Side-chain swaps in a minibinder directed at a DsrE family protein

The target is a bacterial protein of the DsrE family, or possibly a single domain of one, with this sequence: MSNDTQQGASGEKKLGILVRKDQYLDQVINLVEAAYKKGLETQLFFTGKSVMLTQDPDFAKLVGKANRISVCDVSFRANELSGEVPGVSFRDFATQARNAEMVGECDRYVVF

The binding site combines β-strands, a neighboring helical surface and several loop residues. Its hydrophobic side chains are accompanied by a number of lysines and arginines.

The starting design is a minibinder of 88 residues: QMEFAEELADKKDVLLVFFKVIEGGIRLFAITQDKNGDLYLKEYLVLDGAEELGEPEKITKLSTDGVPFNDMSNEQKAEFFLNVRLAQ

In silico complex, binder last:
Amino acid sequence: MSNDTQQGASGEKKLGILVRKDQYLDQVINLVEAAYKKGLETQLFFTGKSVMLTQDPDFAKLVGKANRISVCDVSFRANELSGEVPGVSFRDFATQARNAEMVGECDRYVVF
Amino acid sequence: QMEFAEELADKKDVLLVFFKVIEGGIRLFAITQDKNGDLYLKEYLVLDGAEELGEPEKITKLSTDGVPFNDMSNEQKAEFFLNVRLAQ
């Protein structure tokens, strides 16, 4: 539809991505890159075992492609992690309340 | 709490799970591949308070437009998944 682009401010397509497991980083990266090429916003939330993926060198491939990356602080601490994560501000070490906020904000929500 | 989406995401024949919020619940989608390599989109209606996932409300056979899914690169697979999602 030729006039579809004028909906970006109020009808913007937003893709939420919940990542729970530690084996899907490549799939997450590929999905984020595909969404980026199509001009779709992506918001990621890493929780549970997947917080270990923040330590994988390939995690940095999400930086600049995903629009917001959040990490469950409880899970991060429980896995004895600390320090900075590429592309994740200190405010984005968050709780499950952030996941719920993303579900309400994003048009679609993918689960890994 | 979206535990049904998480349950589907853990199944071996499920390639991708996504959902959208609707009034009173969610529409939950699973892209699956059977033993023959055939792809299906399974759609579930999950109302608030549901105690079990139930049967799919709709099942649609998916096609891959000339490249068999198993021959796709990982980038091609991601684009395929994204296009299925965008059509919903």
């Amino acid at each position: 539809m030729s006039n579809d682009t004028q909906q970006g401010a109020s009808g913007e397509k937003k893709l939420g991505i919940l990542v729970r497991k530690d084996q899907y980083l490549d799939q997450v990266i590929n999905l984020v890159e595909a969404a980026y090429k199509k001009g779709l916003e992506t918001q990621l939330f890493f929780t549970g075992k997947s917080v270990m993926l923040t330590q994988d060198p390939d995690f940095a491939k999400l930086v600049g492609k995903a629009n917001r990356i959040s990490v469950c602080d409880v899970s991060f601490r429980a896995n004895e992690l600390s320090g900075e994560v590429p592309g994740v501000s200190f405010r984005d070490f968050a709780t499950q309340a952030r996941n719920a906020e993303m579900v309400g904000e994003c048009d679609r929500y993918v689960v890994f | 709490q979206m535990e049904f989406a998480e349950e589907l995401a853990d199944k071996k024949d499920v390639l991708l799970v996504f959902f959208k919020v609707i009034e009173g619940g969610i529409r939950l989608f699973a892209i699956t591949q059977d033993k023959n390599g055939d792809l299906y989109l399974k759609e579930y209606l999950v109302l608030d308070g549901a105690e079990e996932l139930g049967e799919p409300e709709k099942i649609t056979k998916l096609s891959t437009d000339g490249v068999p899914f198993n021959d796709m690169s990982n980038e091609q697979k991601a684009e395929f998944f994204l296009n299925v999602r965008l059509a919903q």

The binder's first strand pairs with the target through backbone hydrogen bonds, from binder Val17 to target Val111 and from binder Phe19 to target Tyr109. Its first helix reaches target Leu18, Arg20 and Lys21, while its second lies along the target helix bearing Asn30 to Lys38. None of these binders has been made or assayed, so every structure and binding effect is a prediction. Each variant is derived from and compared with the working design, meaning the best design up to that point. All swaps are in the binder.

The first variant, p.Ala78Glu, replaces a small residue of the second helix that rests against target Asn30. It ranks far worse than the starting design. The binder can no longer be placed reliably on the target, perhaps because a long, charged side chain does not fit where the two helices meet.

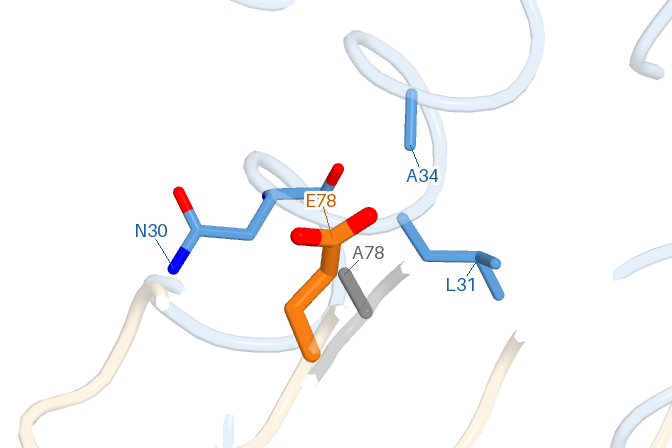
The p.Ala78Glu swap, with the old side chain in gray, the new one in orange, and target Asn30, Leu31 and Ala34 in blue. Here and below, any dashes link polar atoms that lie close in one sampled model; some don't hold up in repeat predictions, and the text doesn't count them.

In p.Lys20Arg/p.Ala78Ile, the same alanine changes together with a first-strand lysine that lies against the like-charged target Arg108. Predicted affinity is much lower. The new arginine forms a salt bridge with target Glu12 but remains near Arg108, and the isoleucine touches target Asn30 and Leu31. Among other shifts, binder Leu82 loses target Ala34 and Ala35. The isoleucine may wedge the helices apart, although the effects of the two swaps cannot be separated.

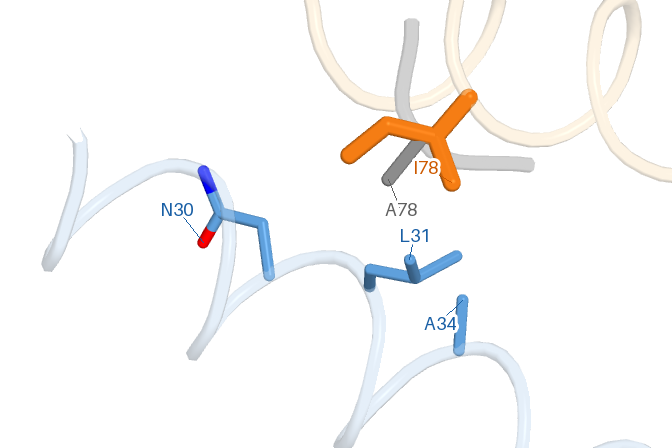
The p.Ala78Ile swap beside target Asn30, Leu31 and Ala34.

The swap p.Glu79Trp puts a large aromatic ring in place of a second-helix glutamate that only grazes target Ala34. The variant is a much poorer predicted binder and has no dependable bound arrangement. The glutamate's slight contact does not explain so large a loss; perhaps the ring is too bulky.

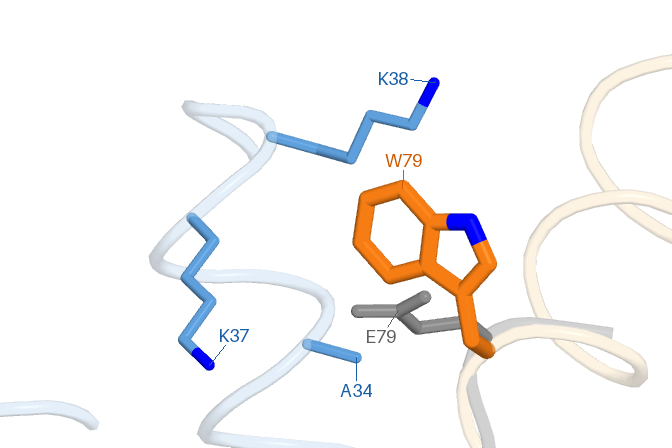
The p.Glu79Trp swap with target Ala34, Lys37 and Lys38.

On the pairing strand, p.Phe19Arg replaces a ring that sits against target Val103, Tyr109 and Val111. This variant ranks worse. Arginine keeps the backbone hydrogen bond and the contacts with Val103 and Tyr109 but loses Val111. A flexible, charged side chain probably covers this hydrophobic patch less well than phenylalanine.

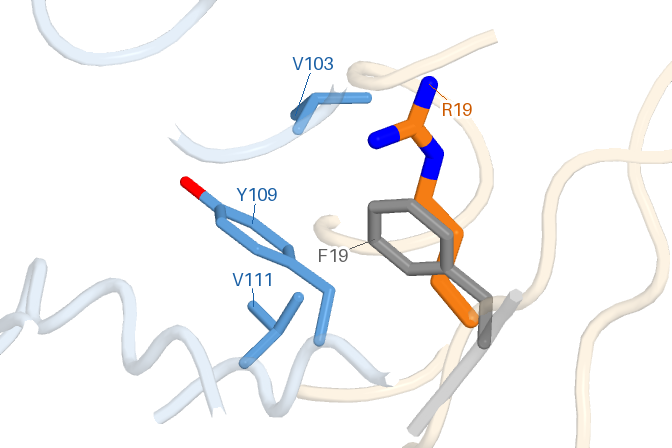
The p.Phe19Arg swap among target Val103, Tyr109 and Val111.

With p.Asn83Asp, a second-helix amide that hydrogen bonds to target Lys38 becomes an acid of similar size. Predicted affinity is lower, even though the aspartate makes a salt bridge with that lysine. A salt bridge does not always repay the cost of dehydrating its charges, which may be the case here.

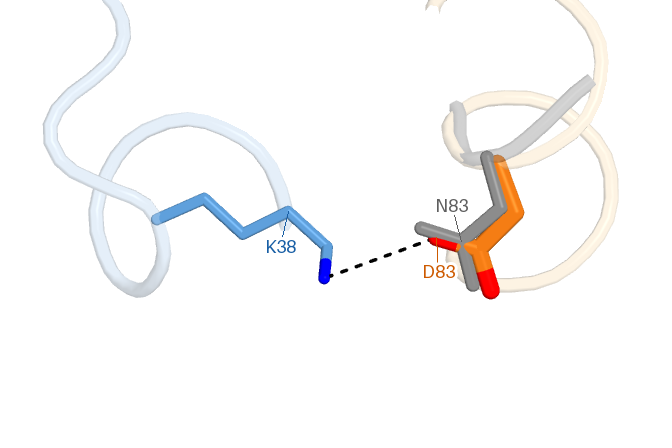
The p.Asn83Asp swap and target Lys38.

The variant p.Lys20Glu reverses the charge of the lysine lying against target Arg108. It is a poorer predicted binder. The glutamate forms no salt bridge with Arg108 and merely brushes target Asp107, while binder Met2, Phe19 and Arg85 lose target Tyr109, Val103 and Leu15, respectively. The contact made by lysine may be worth more than relief from charge repulsion.

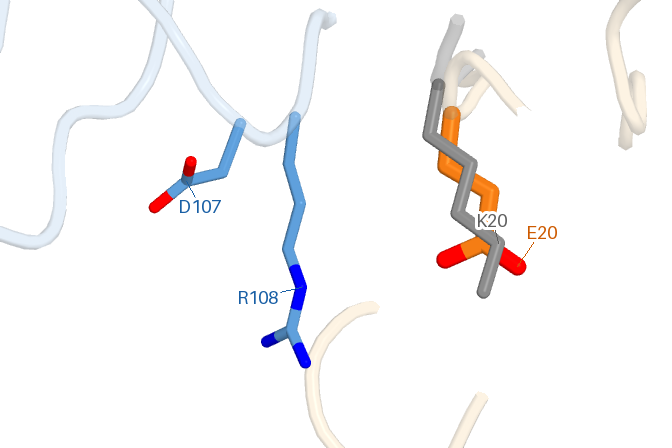
The p.Lys20Glu swap near target Asp107 and Arg108.

Two second-helix residues change in p.Glu75Asn/p.Arg85His. The glutamate forms a salt bridge with target Lys37, and the arginine touches target Leu15 and the like-charged Arg108. The variant ranks better and becomes the working design. Binder Asn75 gives up the salt bridge and only skims target Asn30, whereas binder His85 lies against target Arg108 and makes a backbone hydrogen bond with it. Binder Lys20 and Gln88 lose their direct contacts with that arginine. Removing a positive charge beside Arg108 is a plausible benefit, but neither swap can be credited alone.

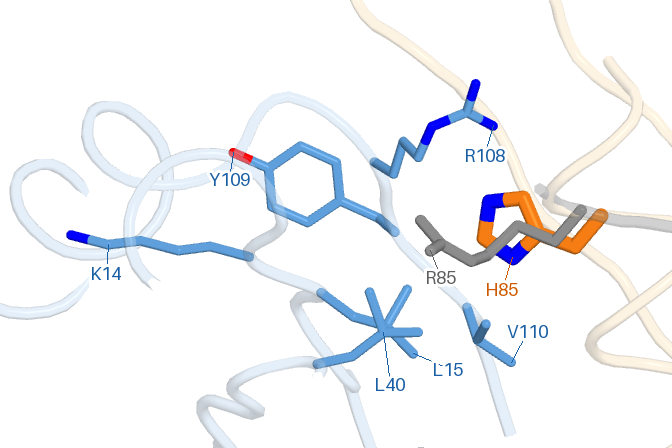
The p.Arg85His swap with target residues including Leu15, Leu40, Arg108 and Val110.

On this background, p.Ala78Thr modestly enlarges the alanine facing target Asn30. Predicted affinity is far lower. Threonine touches target Leu31 as well as Asn30, but binder Leu82 loses target Leu31 and Ala35. This suggests that even a small branched side chain at position 78 can unseat the leucine one helical turn away.

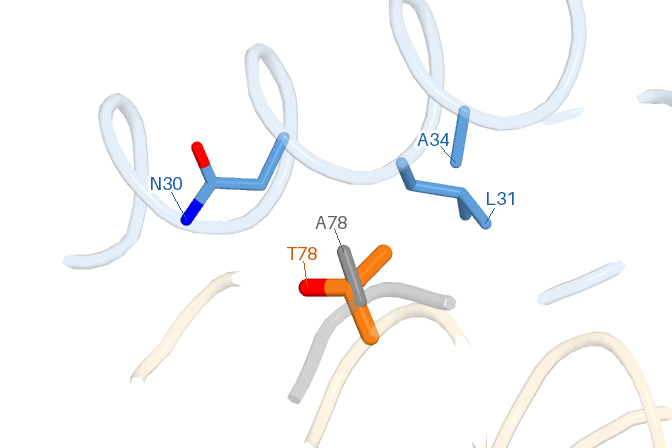
The p.Ala78Thr swap facing target Asn30, Leu31 and Ala34.

In the first helix, p.Met2Trp replaces a methionine that contacts target Leu18. The variant ranks worse. Tryptophan lies against target Asn99 and Val103 instead, so the rigid ring probably cannot occupy the flexible methionine's place and gains too little from its new one.

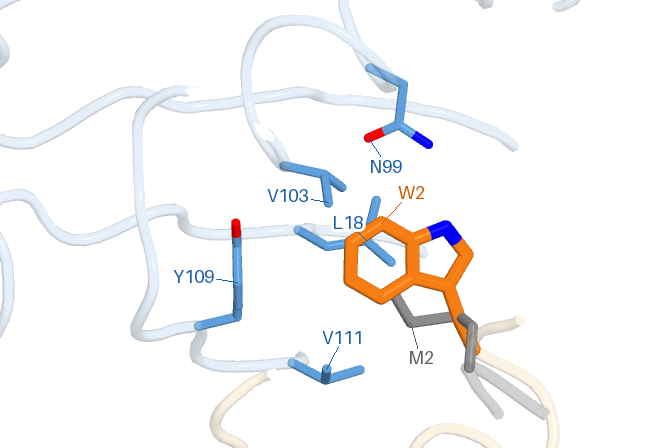
The p.Met2Trp swap with target Leu18, Asn99, Val103, Tyr109 and Val111.

The swap p.Leu82Ala shortens the second-helix leucine nestled among target Leu31, Ala34, Ala35, Lys38 and Leu40. The variant is a far poorer predicted binder, and its position on the target becomes uncertain. A methyl group presumably leaves this largely hydrophobic pocket unfilled.

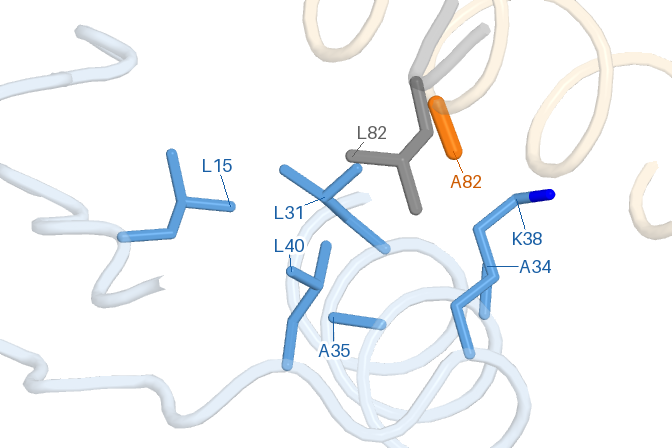
The p.Leu82Ala variant laid onto the earlier design's pose, with target Leu15, Leu31, Ala34, Ala35, Lys38 and Leu40.

With p.Ala5Thr, a first-helix residue in marginal contact with target Val111 is enlarged. Predicted affinity is lower. Threonine meets Val111 more fully, and binder Glu6 gains a salt bridge with target Arg20, so the contacts do not account for the decline. Threonine's weaker preference for helices is one possible cause.

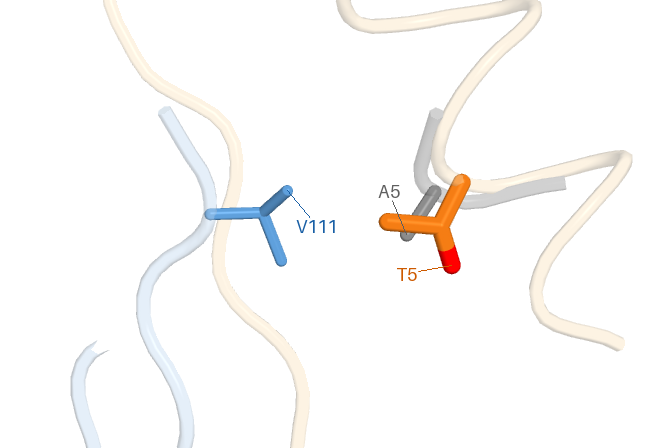
The p.Ala5Thr swap and target Val111.

The variant p.Phe81Asn replaces a second-helix ring that has no lasting contact with the target. It ranks better and is carried forward as the working design. Asparagine makes no lasting contact either, but binder Ala5 and Ala9 now meet target Val111, while binder Met2 leaves target Leu18. The benefit appears indirect, possibly through a shift of the first helix.

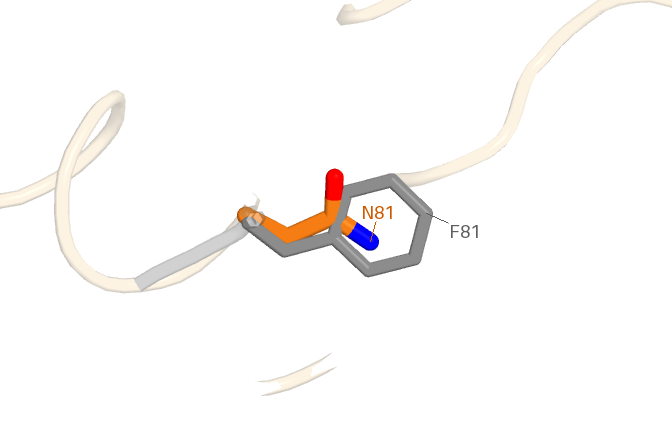
The p.Phe81Asn swap, with no target residue near enough to be drawn.

Next, p.His85Ile replaces the histidine that touches target Arg108 and shares a backbone hydrogen bond with it. Predicted affinity is much higher, and this becomes the working design. Isoleucine keeps both interactions. Binder Met2 and Lys20 regain target Leu18 and Arg108, respectively, although binder Ala5 and Ala9 leave target Val111 and binder Asn83 loses its hydrogen bond to target Lys38. An aliphatic side chain may better suit the hydrocarbon stem of Arg108 and the nearby target Leu15 and Val110.

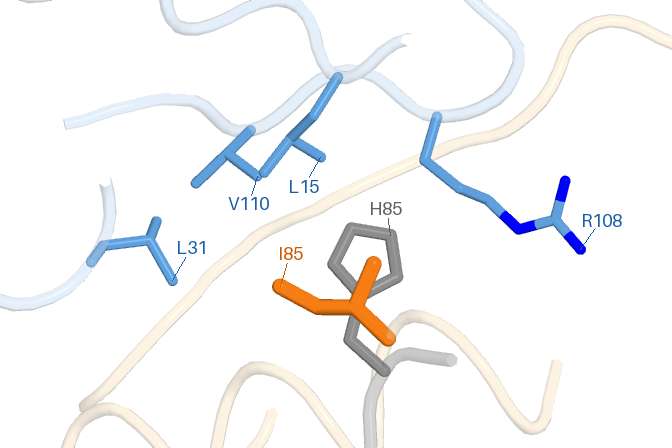
The p.His85Ile swap among target Leu15, Leu31, Arg108 and Val110.

The swap p.Asn75Tyr enlarges a residue that only skims target Asn30 and Glu33. The variant ranks about the same and is not retained. Tyrosine rests against target Glu33 and Ala34, and binder Asn74 gains a hydrogen bond to target Asp26, but contacts at this edge seem to add little.

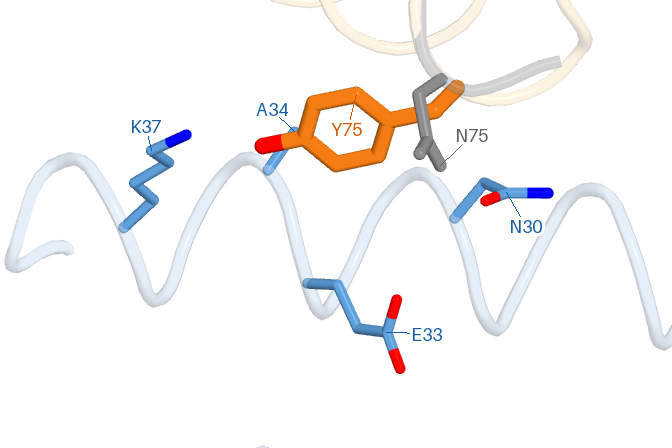
The p.Asn75Tyr swap with target Asn30, Glu33, Ala34 and Lys37.

In p.Glu6Gln, a first-helix residue lying against target Arg20 loses its charge. Predicted affinity is essentially unchanged, and the working design stays as it is. Glutamine keeps the contact, which suggests that the charge matters little here.

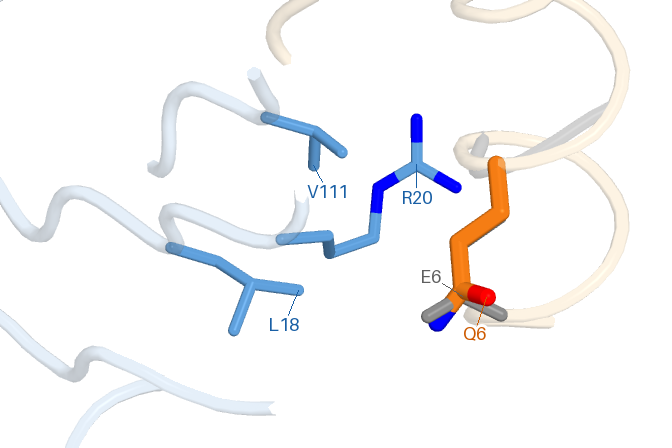
The p.Glu6Gln swap near target Leu18, Arg20 and Val111.

The variant p.Leu82Arg replaces the leucine surrounded by target Leu31, Ala34, Ala35, Lys38 and Leu40. It ranks far worse, and no reliable complex emerges. Arginine would probably have to bury its charge in a hydrophobic pocket, next to the positive Lys38.

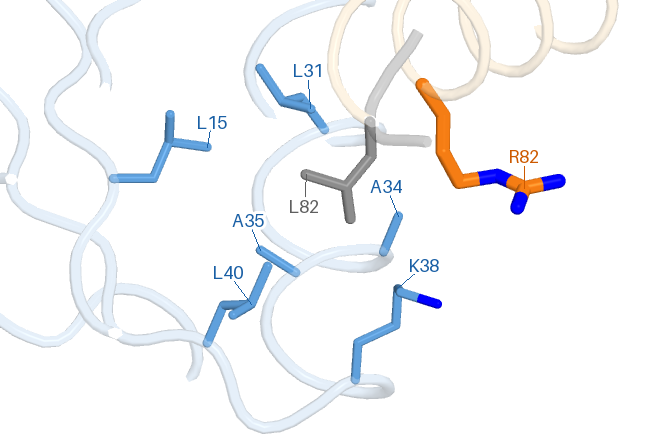
The p.Leu82Arg swap with target Leu15, Leu31, Ala34, Ala35, Lys38 and Leu40.

The pair p.Glu6Ser/p.Ala78Lys changes residues touching target Arg20 and Asn30, respectively. The result is a much poorer predicted binder. Serine still meets Arg20. Lysine contacts target Asn30 and Ala34 and forms a salt bridge with target Glu33, but it approaches the like-charged target Lys37, and binder Leu82 again loses target Ala35. Crowding at position 78 would fit the earlier variants, though the serine may also contribute.

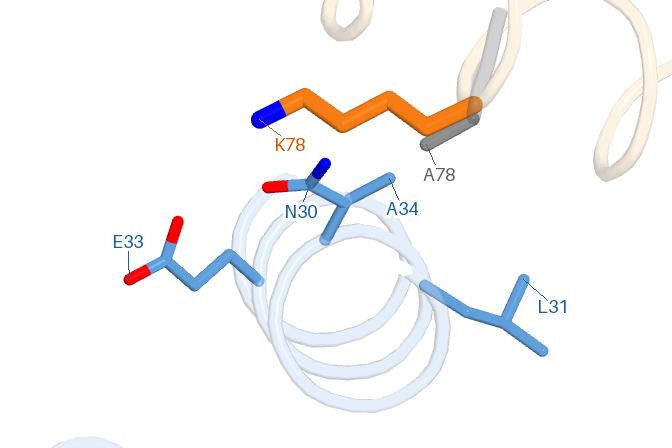
The p.Ala78Lys swap beside target Asn30, Leu31, Glu33 and Ala34.

With p.Asn74Leu, a second-helix residue that grazes target Asn30 becomes hydrophobic. Predicted affinity is about the same, and the swap is not kept. Leucine reaches target Asp26, and binder Asn75 gains a backbone hydrogen bond to target Asn30, again suggesting that this edge contributes little.

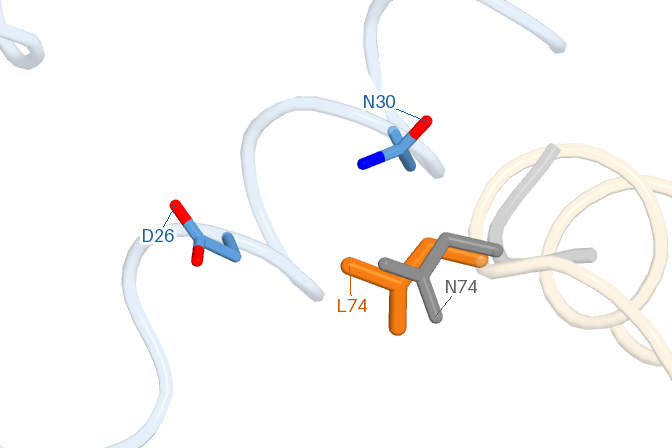
The p.Asn74Leu swap with target Asp26 and Asn30.

On the binder's first strand, p.Leu15Gly removes a side chain that lightly brushes target Gln27. The variant ranks about level with the working design, which is retained. Glycine has no lasting target contact, and binder Leu16 loses target Val110 and Phe112. The contacts do not explain why this loss goes unpenalized.

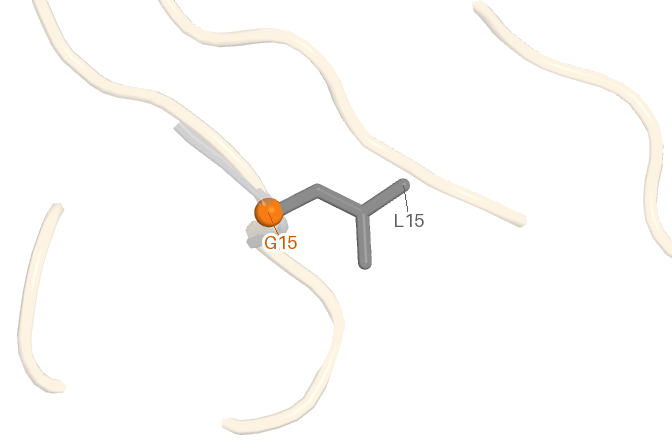
The p.Leu15Gly swap, with no target residue close enough to appear.

The best design overall is therefore p.Glu75Asn/p.Phe81Asn/p.Arg85Ile relative to the start. It is a far better predicted binder than the starting design, with a confidently modelled interface, and has this sequence: QMEFAEELADKKDVLLVFFKVIEGGIRLFAITQDKNGDLYLKEYLVLDGAEELGEPEKITKLSTDGVPFNDMSNNQKAEFNLNVILAQ

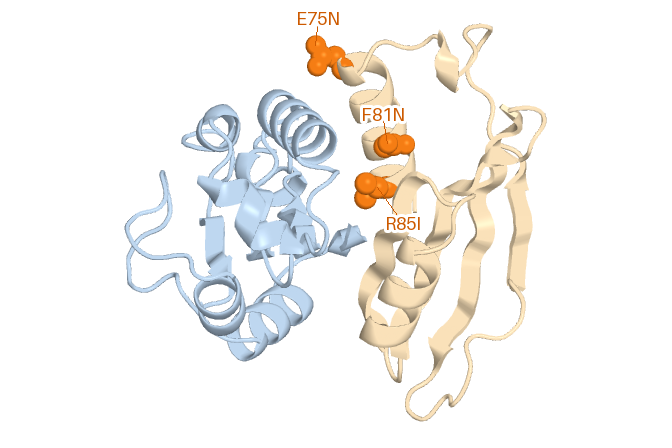
The final complex, with the target in pale blue, the binder in pale orange and the side chains that differ from the start as orange spheres.

The predictions favor a binder that pairs a strand with target Tyr109 and Val111 and holds a helix closely against the target's Asn30 to Lys38. On the binder strand, they prefer Phe19 over arginine for the hydrophobic patch, and Lys20 over glutamate beside target Arg108. On the binder's second helix, they favor Leu82 filling its pocket, a side chain as small as alanine at 78, and the uncharged, aliphatic Ile85 against target Arg108. Asparagine is preferred to phenylalanine at 81, apparently indirectly, while binder positions 6, 15, 74 and 75 tolerate the single swaps tried. The predictions disfavor enlarging binder positions 2, 5, 78 or 79, shrinking or charging 82, and adding acids at 20 or 83, even though positive target residues lie nearby.